# Designing a nanobody against an Hpt domain-containing protein

Our target is an Hpt domain-containing protein from Litoreibacter.

Target sequence: MQQSVVESGLSHIRLRFLALLDERLDKLELEIDGIALPQRRARALASIQAEAHKIAGTAAVIGFSELGQIAALVDHSIASFCAENCNENSIKKIQGQVDELIEAGVKVVQAHSAG

Starting nanobody, numbered sequentially along the chain: QVQLQESGGGLVQAGGSLRLSCAASGSSFRIYAFGWYRQAPGKEREFVAGIFRAGRTHYADSVKGRFTISRDNAKNTVYLQMNSLKPEDTAVYYCAVLVPNYEYDSYDWRGPMDYWGQGTQVTVSS

Folding the sequences together gives this model.
């Protein structure tokens, strides 16, 4: 198989990932402030963890390893939060990590939309 | 309270271009979405374009391919680049924002926006 055909196929997979990532980032933006609201927290964390898990599962394979690592950290931190005692410091930590995920994802989307 | 300041409206000939800006200040929550709406004389206000914080965009069918919405999150500012303007684009253009409201389950641009600007007139002459 010629190198150019392989690179073209990978580019199409990255474009689909970027479109889905854009949707996932909007969902993360919707839910992040809900972590601080007790009545909303469980839903917000579950939604965020689901999106982070999906990003972590594919990002590294298609060349976005840093994004995948940040997403995996968010996924893990929420799993640990749900398994351990919930407190205000843990909430702030998770919100900061979700902010980092959003920022990393936006950077990926913007870099590949411009180019 | 969020305050919105539009700028960039004016008079332009058909086929011309304008760029609208809207700066937001005063929000204690992140601005989840910006929207541009317009109201022509004798008509209801209609959605033109919207953009989420992460960059996902939506457009009314009547402006697709001609208008481009963008945002600068560091400045809390949204832009509307309007190309290939037509006389039917003549309207007062309003900036609006949606801050997080946990009563919504979806990204429905036709739902209530939280804060509105005062509007800027765009007039497209033949």
């Amino acid at each position: 198989m010629q190198q150019s055909v392989v690179e073209s196929g990978l580019s199409h997979i990255r474009l689909r990932f970027l479109a889905l990532l854009d949707e996932r980032l909007d969902k993360l933006e919707l839910e992040i402030d809900g972590i601080a609201l007790p009545q909303r927290r469980a839903r917000a964390l579950a939604s965020i963890q689901a999106e982070a898990h999906k990003i972590a599962g594919t990002a590294a394979v298609i060349g976005f390893s840093e994004l995948g690592q940040i997403a995996a950290l968010v996924d893990h931190s929420i799993a640990s939060f749900c398994a351990e005692n919930c407190n205000e410091n843990s909430i702030k930590k998770i919100q900061g990590q979700v902010d980092e995920l959003i920022e990393a994802g936006v950077k990926v989307v913007q870099a590949h939309s411009a180019g | 309270q969020v305050q919105l300041q539009e700028s960039g409206g004016g008079l332009v000939q058909a086929g011309g271009s304008l760029r609208l800006s809207c700066a937001a200040s005063g929000s204690s929550f992140r601005i989840y979405a910006f929207g541009w709406y317009r109201q022509a004389p004798g008509k209801e206000r209609e959605f033109v374009a919207g953009i989420f914080r992460a960059g996902r965009t939506h457009y009314a069918d009547s402006v697709k391919g001609r208008f481009t919405i963008s945002r600068d999150n560091a400045k809390n500012t949204v832009y509307l680049q309007m190309n290939s303007l037509k006389p039917e684009d003549t309207a007062v253009y309003y900036c609006a924002v949606l801050v997080p409201n946990y009563e919504y389950d979806s990204y429905d641009w036709r739902g209530p926006m939280d804060y509105w600007g005062q509007g800027t007139q765009v007039t497209v002459s033949s």

Every structure and binding outcome we discuss is a computed prediction, not a measurement.

## 1. A to Y at position 54

We begin in the binder's CDR2, with A to Y at position 54. The starting design has no reliable pose, so we cannot say what the alanine touches.

In silico, this substitution should raise affinity for the target. A pose emerges in which Y54 rests against target residues E29, D99, I102 and E103 and hydrogen bonds to D99. The ring probably provides an anchor that a methyl group cannot. This design becomes the parent, the one we build on.

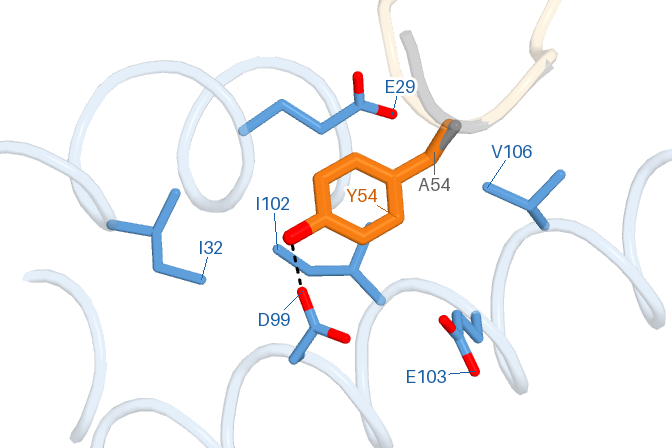
A to Y at position 54 near target E29, D99, I102 and E103, with the old binder laid onto the new pose, the old side chain gray, the new one orange and target residues blue. The close-ups each come from a single predicted structure, whose polar contacts are dashed; the text follows the consensus of the predictions, so the two can differ.

## 2. H to K at position 58

Still in CDR2, we try H to K at position 58. The histidine only grazes the target's D22.

Once this variant is adopted, the binder is predicted to hold the target more tightly. K58 forms a salt bridge with target D26, plausibly because lysine is longer and more reliably positive. Elsewhere, binder Y102 gains target L30 and binder D105 pairs with target R40, while binder Y32 loses its packing. We carry K58 forward.

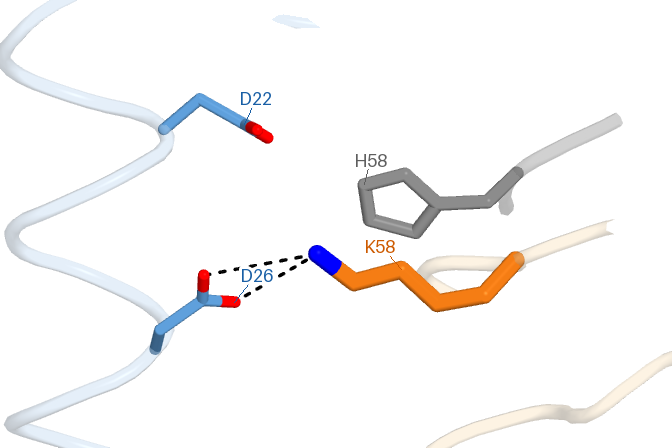
H to K at position 58, with target D22 and D26.

## 3. D to G at position 105

Now to CDR3, for D to G at position 105. The aspartate pairs with the target's R40 but also sits near the like-charged E31.

If this substitution is made, binding is likely to be comparable. G105 merely brushes target D26, K27 and L30, and binder S106 gains a hydrogen bond to D26. Losing an attraction and a repulsion together may roughly cancel. The parent stays.

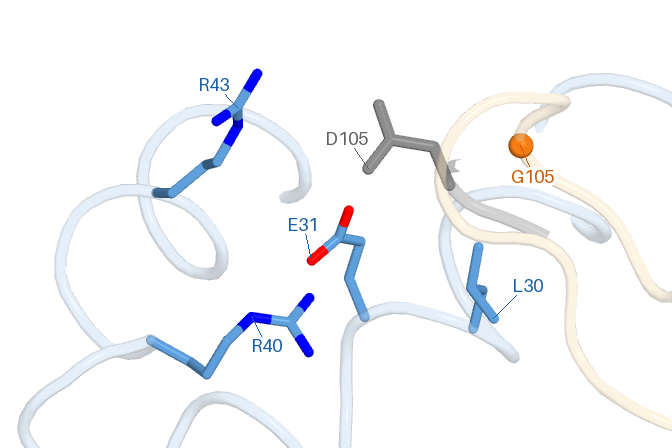
D to G at position 105, with target L30, E31, R40 and R43.

## 4. R to K at position 56

Consider R to K at position 56, in CDR2. The arginine forms salt bridges with three target residues, D22, D26 and E29, and packs against L25, D26 and V106.

The models suggest this substitution should lower affinity. K56 keeps the bridges to D22 and D26 but misses E29, and binder Y102 loses its hydrogen bonds to the target backbone. Charge alone seems insufficient: arginine's broad guanidinium group can span more partners than lysine's single amine. We keep R56.

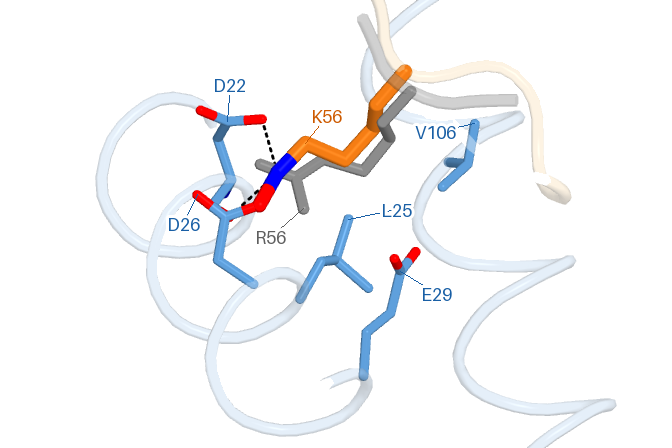
R to K at position 56, with target D22, L25, D26, E29 and V106.

## 5. Y to T at position 102

Next comes Y to T at position 102, in CDR3. The tyrosine lies against target L30, G34, L37 and R40, hydrogen bonding to the backbones of L30 and G34.

With threonine in place, the binder is expected to bind more loosely. The pose shifts, T102 scarcely reaches target R43, and binder D105 loses its bridge to R40. The loss may come from a rearrangement that supplies nothing in return. The parent is unchanged.

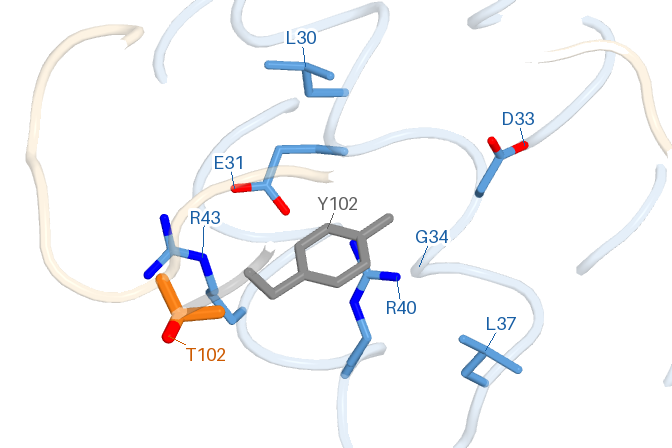
Y to T at position 102, with target L30, G34, L37, R40 and R43.

## 6. Y to L at position 54

We return to CDR2 with Y to L at position 54. Recall that the tyrosine contacts target E29, D99, I102 and E103, with a hydrogen bond to D99.

If we make this change, binding is likely to be about the same. L54 still packs against D99 and I102, although the hydrogen bond goes, as does binder R56's bridge to E29. Hydrophobic bulk, then, may matter more here than the hydroxyl. The parent keeps its tyrosine.

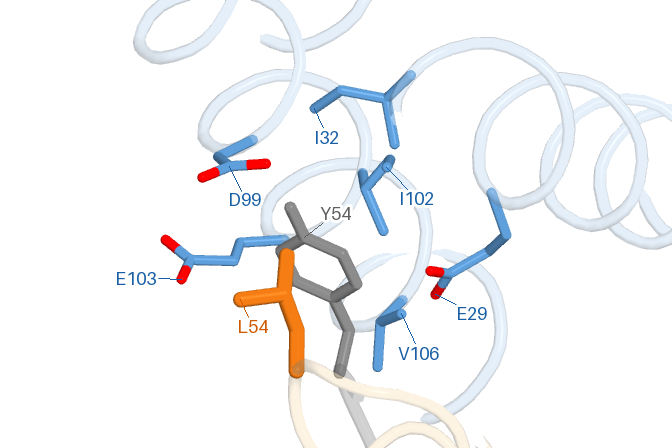
Y to L at position 54, with target E29, D99, I102 and E103.

## 7. Y to A at position 54

What about Y to A at position 54? This takes away the ring lying against target I102 and its acidic neighbors, now with K58 present.

In silico, the substitution should reduce affinity. A54 makes only a backbone hydrogen bond to target E29, and binder R53 loses its salt bridge with target D33. Alanine is presumably too small to cover the patch. Y54 stays.

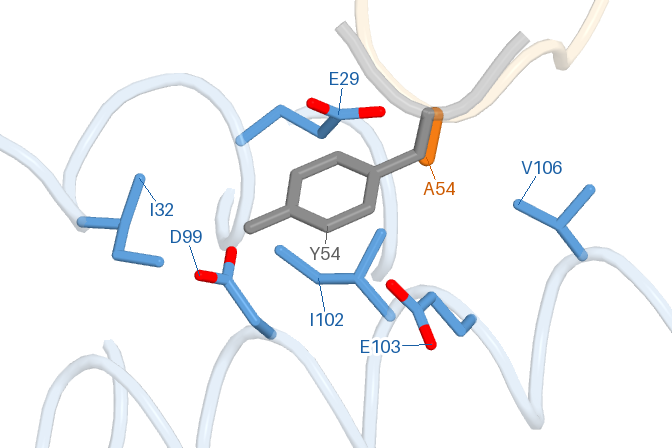
Y to A at position 54, with target E29, D99, I102 and E103.

## 8. Y to Q at position 54

Here we try Y to Q at position 54, putting a flexible amide in place of the ring that contacts target D99 and I102.

Once glutamine is adopted, the modelled binder grips the target less tightly. Q54 makes only glancing contact with target V106. Binder R53 switches from target D33 to E29, which binder R56 loses. Since leucine serves and glutamine does not, the site appears to need nonpolar surface as well as size. We retain the parent.

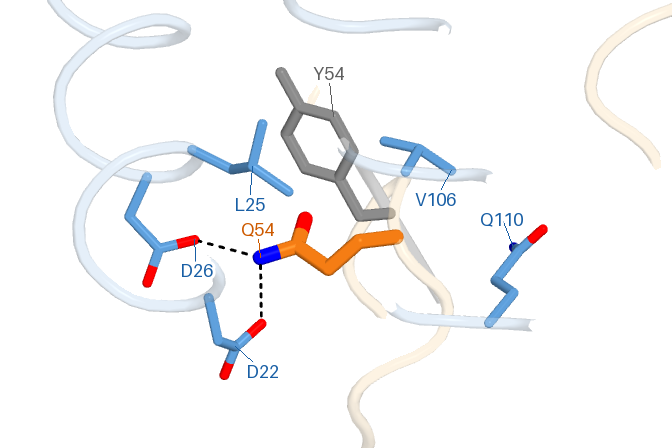
Y to Q at position 54, with the old binder laid onto the new pose and target D22, L25, D26, V106 and Q110 drawn.

## 9. R to Y at position 56

Our next substitution is R to Y at position 56, where the arginine engages target D22, D26 and E29 and leans on L25 and V106.

If it is made, binding is likely to be far poorer. No trustworthy pose remains, so we have no new contacts to inspect. We can infer that a neutral ring cannot satisfy the clustered carboxylates. Arginine stays.

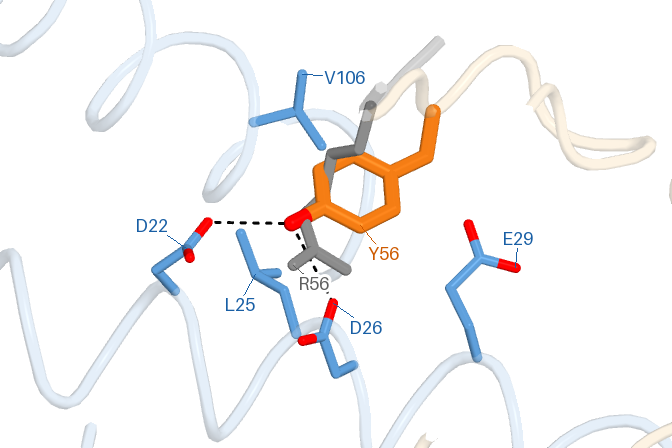
R to Y at position 56, with target D22, L25, D26, E29 and V106.

## 10. K to E at position 58

Now take K to E at position 58. The parent's lysine forms a salt bridge with target D26.

By computation, this substitution should lower affinity sharply. The complex cannot be placed with confidence. The likely reason is that glutamate brings negative charge toward target D22 and D26, turning attraction into repulsion. We keep the lysine.

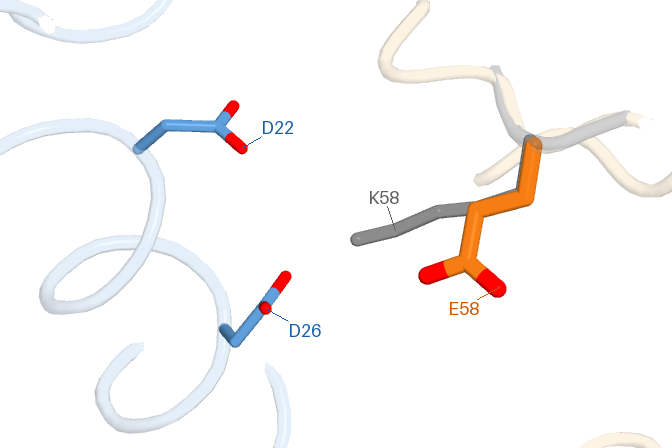
K to E at position 58 near target D22 and D26, with the variant laid onto the parent's pose.

## 11. Y to G at position 102

Back in CDR3, we try Y to G at position 102, removing the side chain that contacts target L30, G34, L37 and R40.

With this variant, the binder is predicted to bind much as before. The pose shifts, G102 only skims target R40 and R43, and binder K58 and D105 lose their salt bridges. However, binder R30 now pairs with target D33, and binder Y32 packs against E29 and L30. Those gains, absent with threonine, may compensate, so the tyrosine is not indispensable. The parent stands.

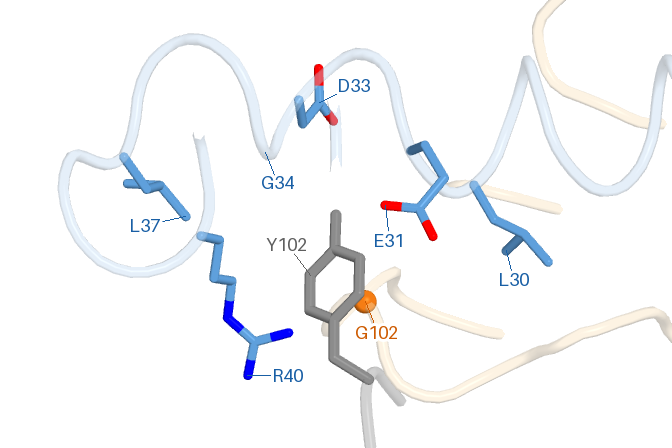
Y to G at position 102, with target L30, D33, G34, L37 and R40.

## 12. R to W at position 56

We turn to R to W at position 56. Again, the arginine bridges target D22, D26 and E29 and packs on L25 and V106.

If tryptophan goes in, binding is likely to be much weaker. As with tyrosine, no dependable pose is found. Aromatic bulk apparently cannot replace positive charge among these acids. R56 remains.

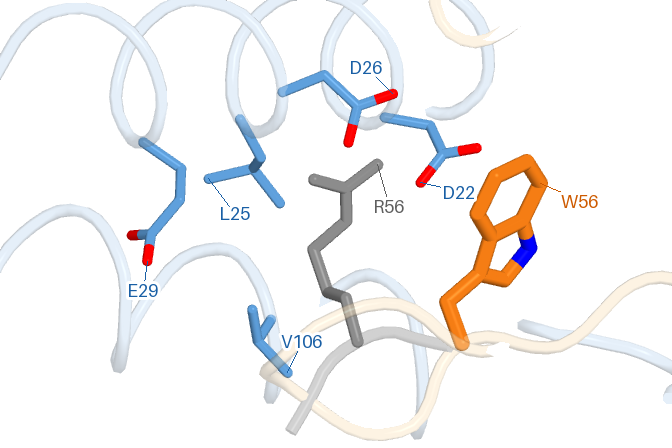
R to W at position 56, with target D22, L25, D26, E29 and V106.

## 13. F to T at position 52

Elsewhere in CDR2, we make F to T at position 52. The phenylalanine packs against the target's E29.

In silico, this substitution should raise affinity greatly. T52 hydrogen bonds to E29, offering the carboxylate a hydroxyl where it had a nonpolar ring. The smaller residue may also let CDR3 settle differently: binder Y107 gains packing and a backbone hydrogen bond with target D26, and binder D105 packs against K27. Meanwhile, binder Y102 leaves L30 and binder K58 loses its bridge to D26. This is our new parent.

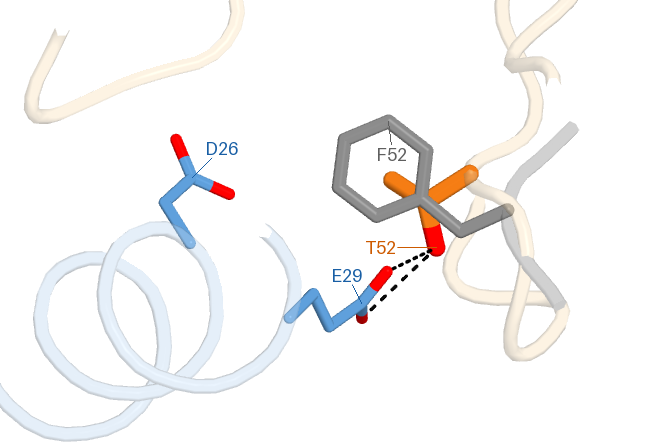
F to T at position 52, with target D26 and E29.

## 14. K to Q at position 58

On that parent, we try K to Q at position 58. The lysine now pairs with target D22.

Once this change is adopted, the binder is expected to hold on more loosely. Q58 has no persistent contact with the target, though binder R53 gains packing against E29. Alongside histidine and glutamate, this suggests that the position needs a dependable positive charge. We keep K58.

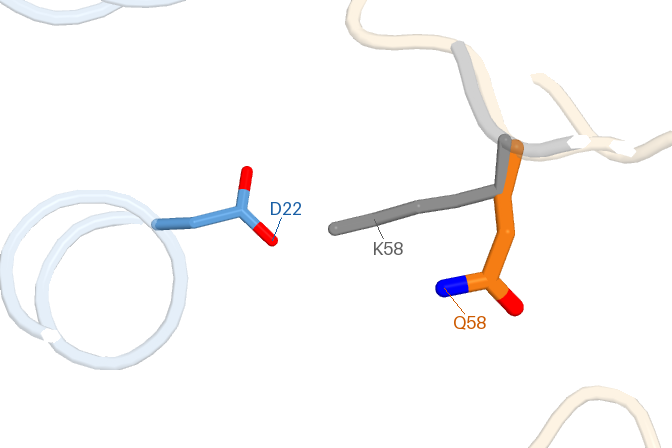
K to Q at position 58, with target D22.

## 15. Y to W at position 59

Next door in CDR2 is Y to W at position 59. The tyrosine just brushes G115, at the end of the target sequence.

If this substitution is made, binding is likely to be similar. W59 makes no lasting contact, so the larger ring probably has little to work with at this edge. The parent stays.

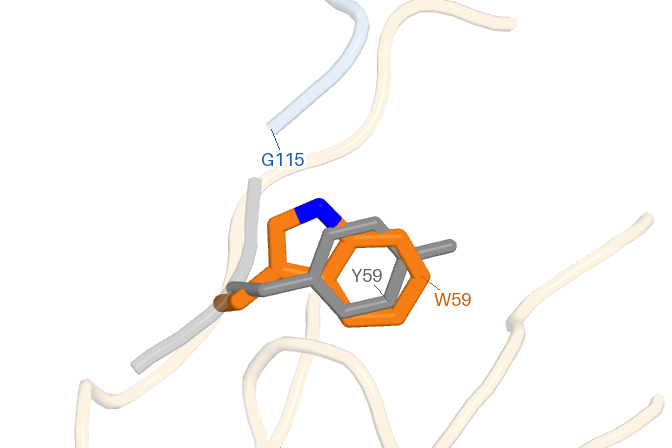
Y to W at position 59, with target G115.

## What this target asks of a binder

Our best design is number 13, combining T52, Y54 and K58. It has a confidently modelled interface and is predicted to bind far better than the starting nanobody.

Its sequence: QVQLQESGGGLVQAGGSLRLSCAASGSSFRIYAFGWYRQAPGKEREFVAGITRYGRTKYADSVKGRFTISRDNAKNTVYLQMNSLKPEDTAVYYCAVLVPNYEYDSYDWRGPMDYWGQGTQVTVSS

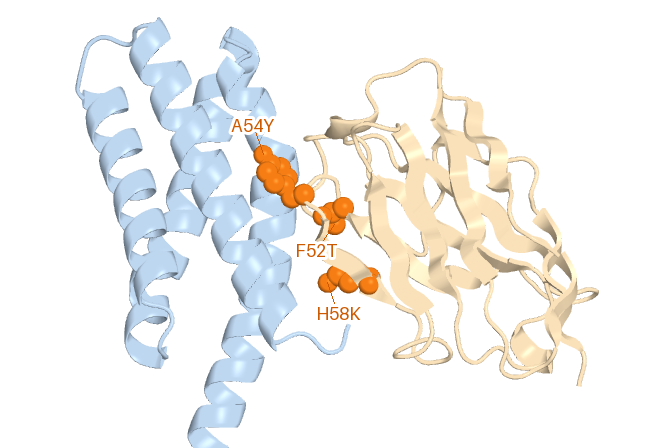
The final complex, with the target pale blue, the binder pale orange and side chains that differ from the start as orange spheres.

The predictions favor a CDR2 that complements an acidic helical face. On the binder, that means arginine at 56 to span target D22, D26 and E29, lysine at 58 beside D22, and a small hydrogen bond donor, threonine, at 52 for E29. Position 54 does best with tyrosine or leucine against target I102.

Binder R53 adds a salt bridge to target D33, G55 hydrogen bonds through its backbone to Q110, and Y107 in CDR3 covers D26, E29 and L30, although none of these was varied. Binder positions 59 and 105 each tolerate the one change tried, while 102 gives mixed results.

Above all, the predictions argue against aromatic rings at binder position 56 and negative charge at 58. They also disfavor lysine at 56, a neutral residue at 58, phenylalanine at 52, and alanine or glutamine at 54.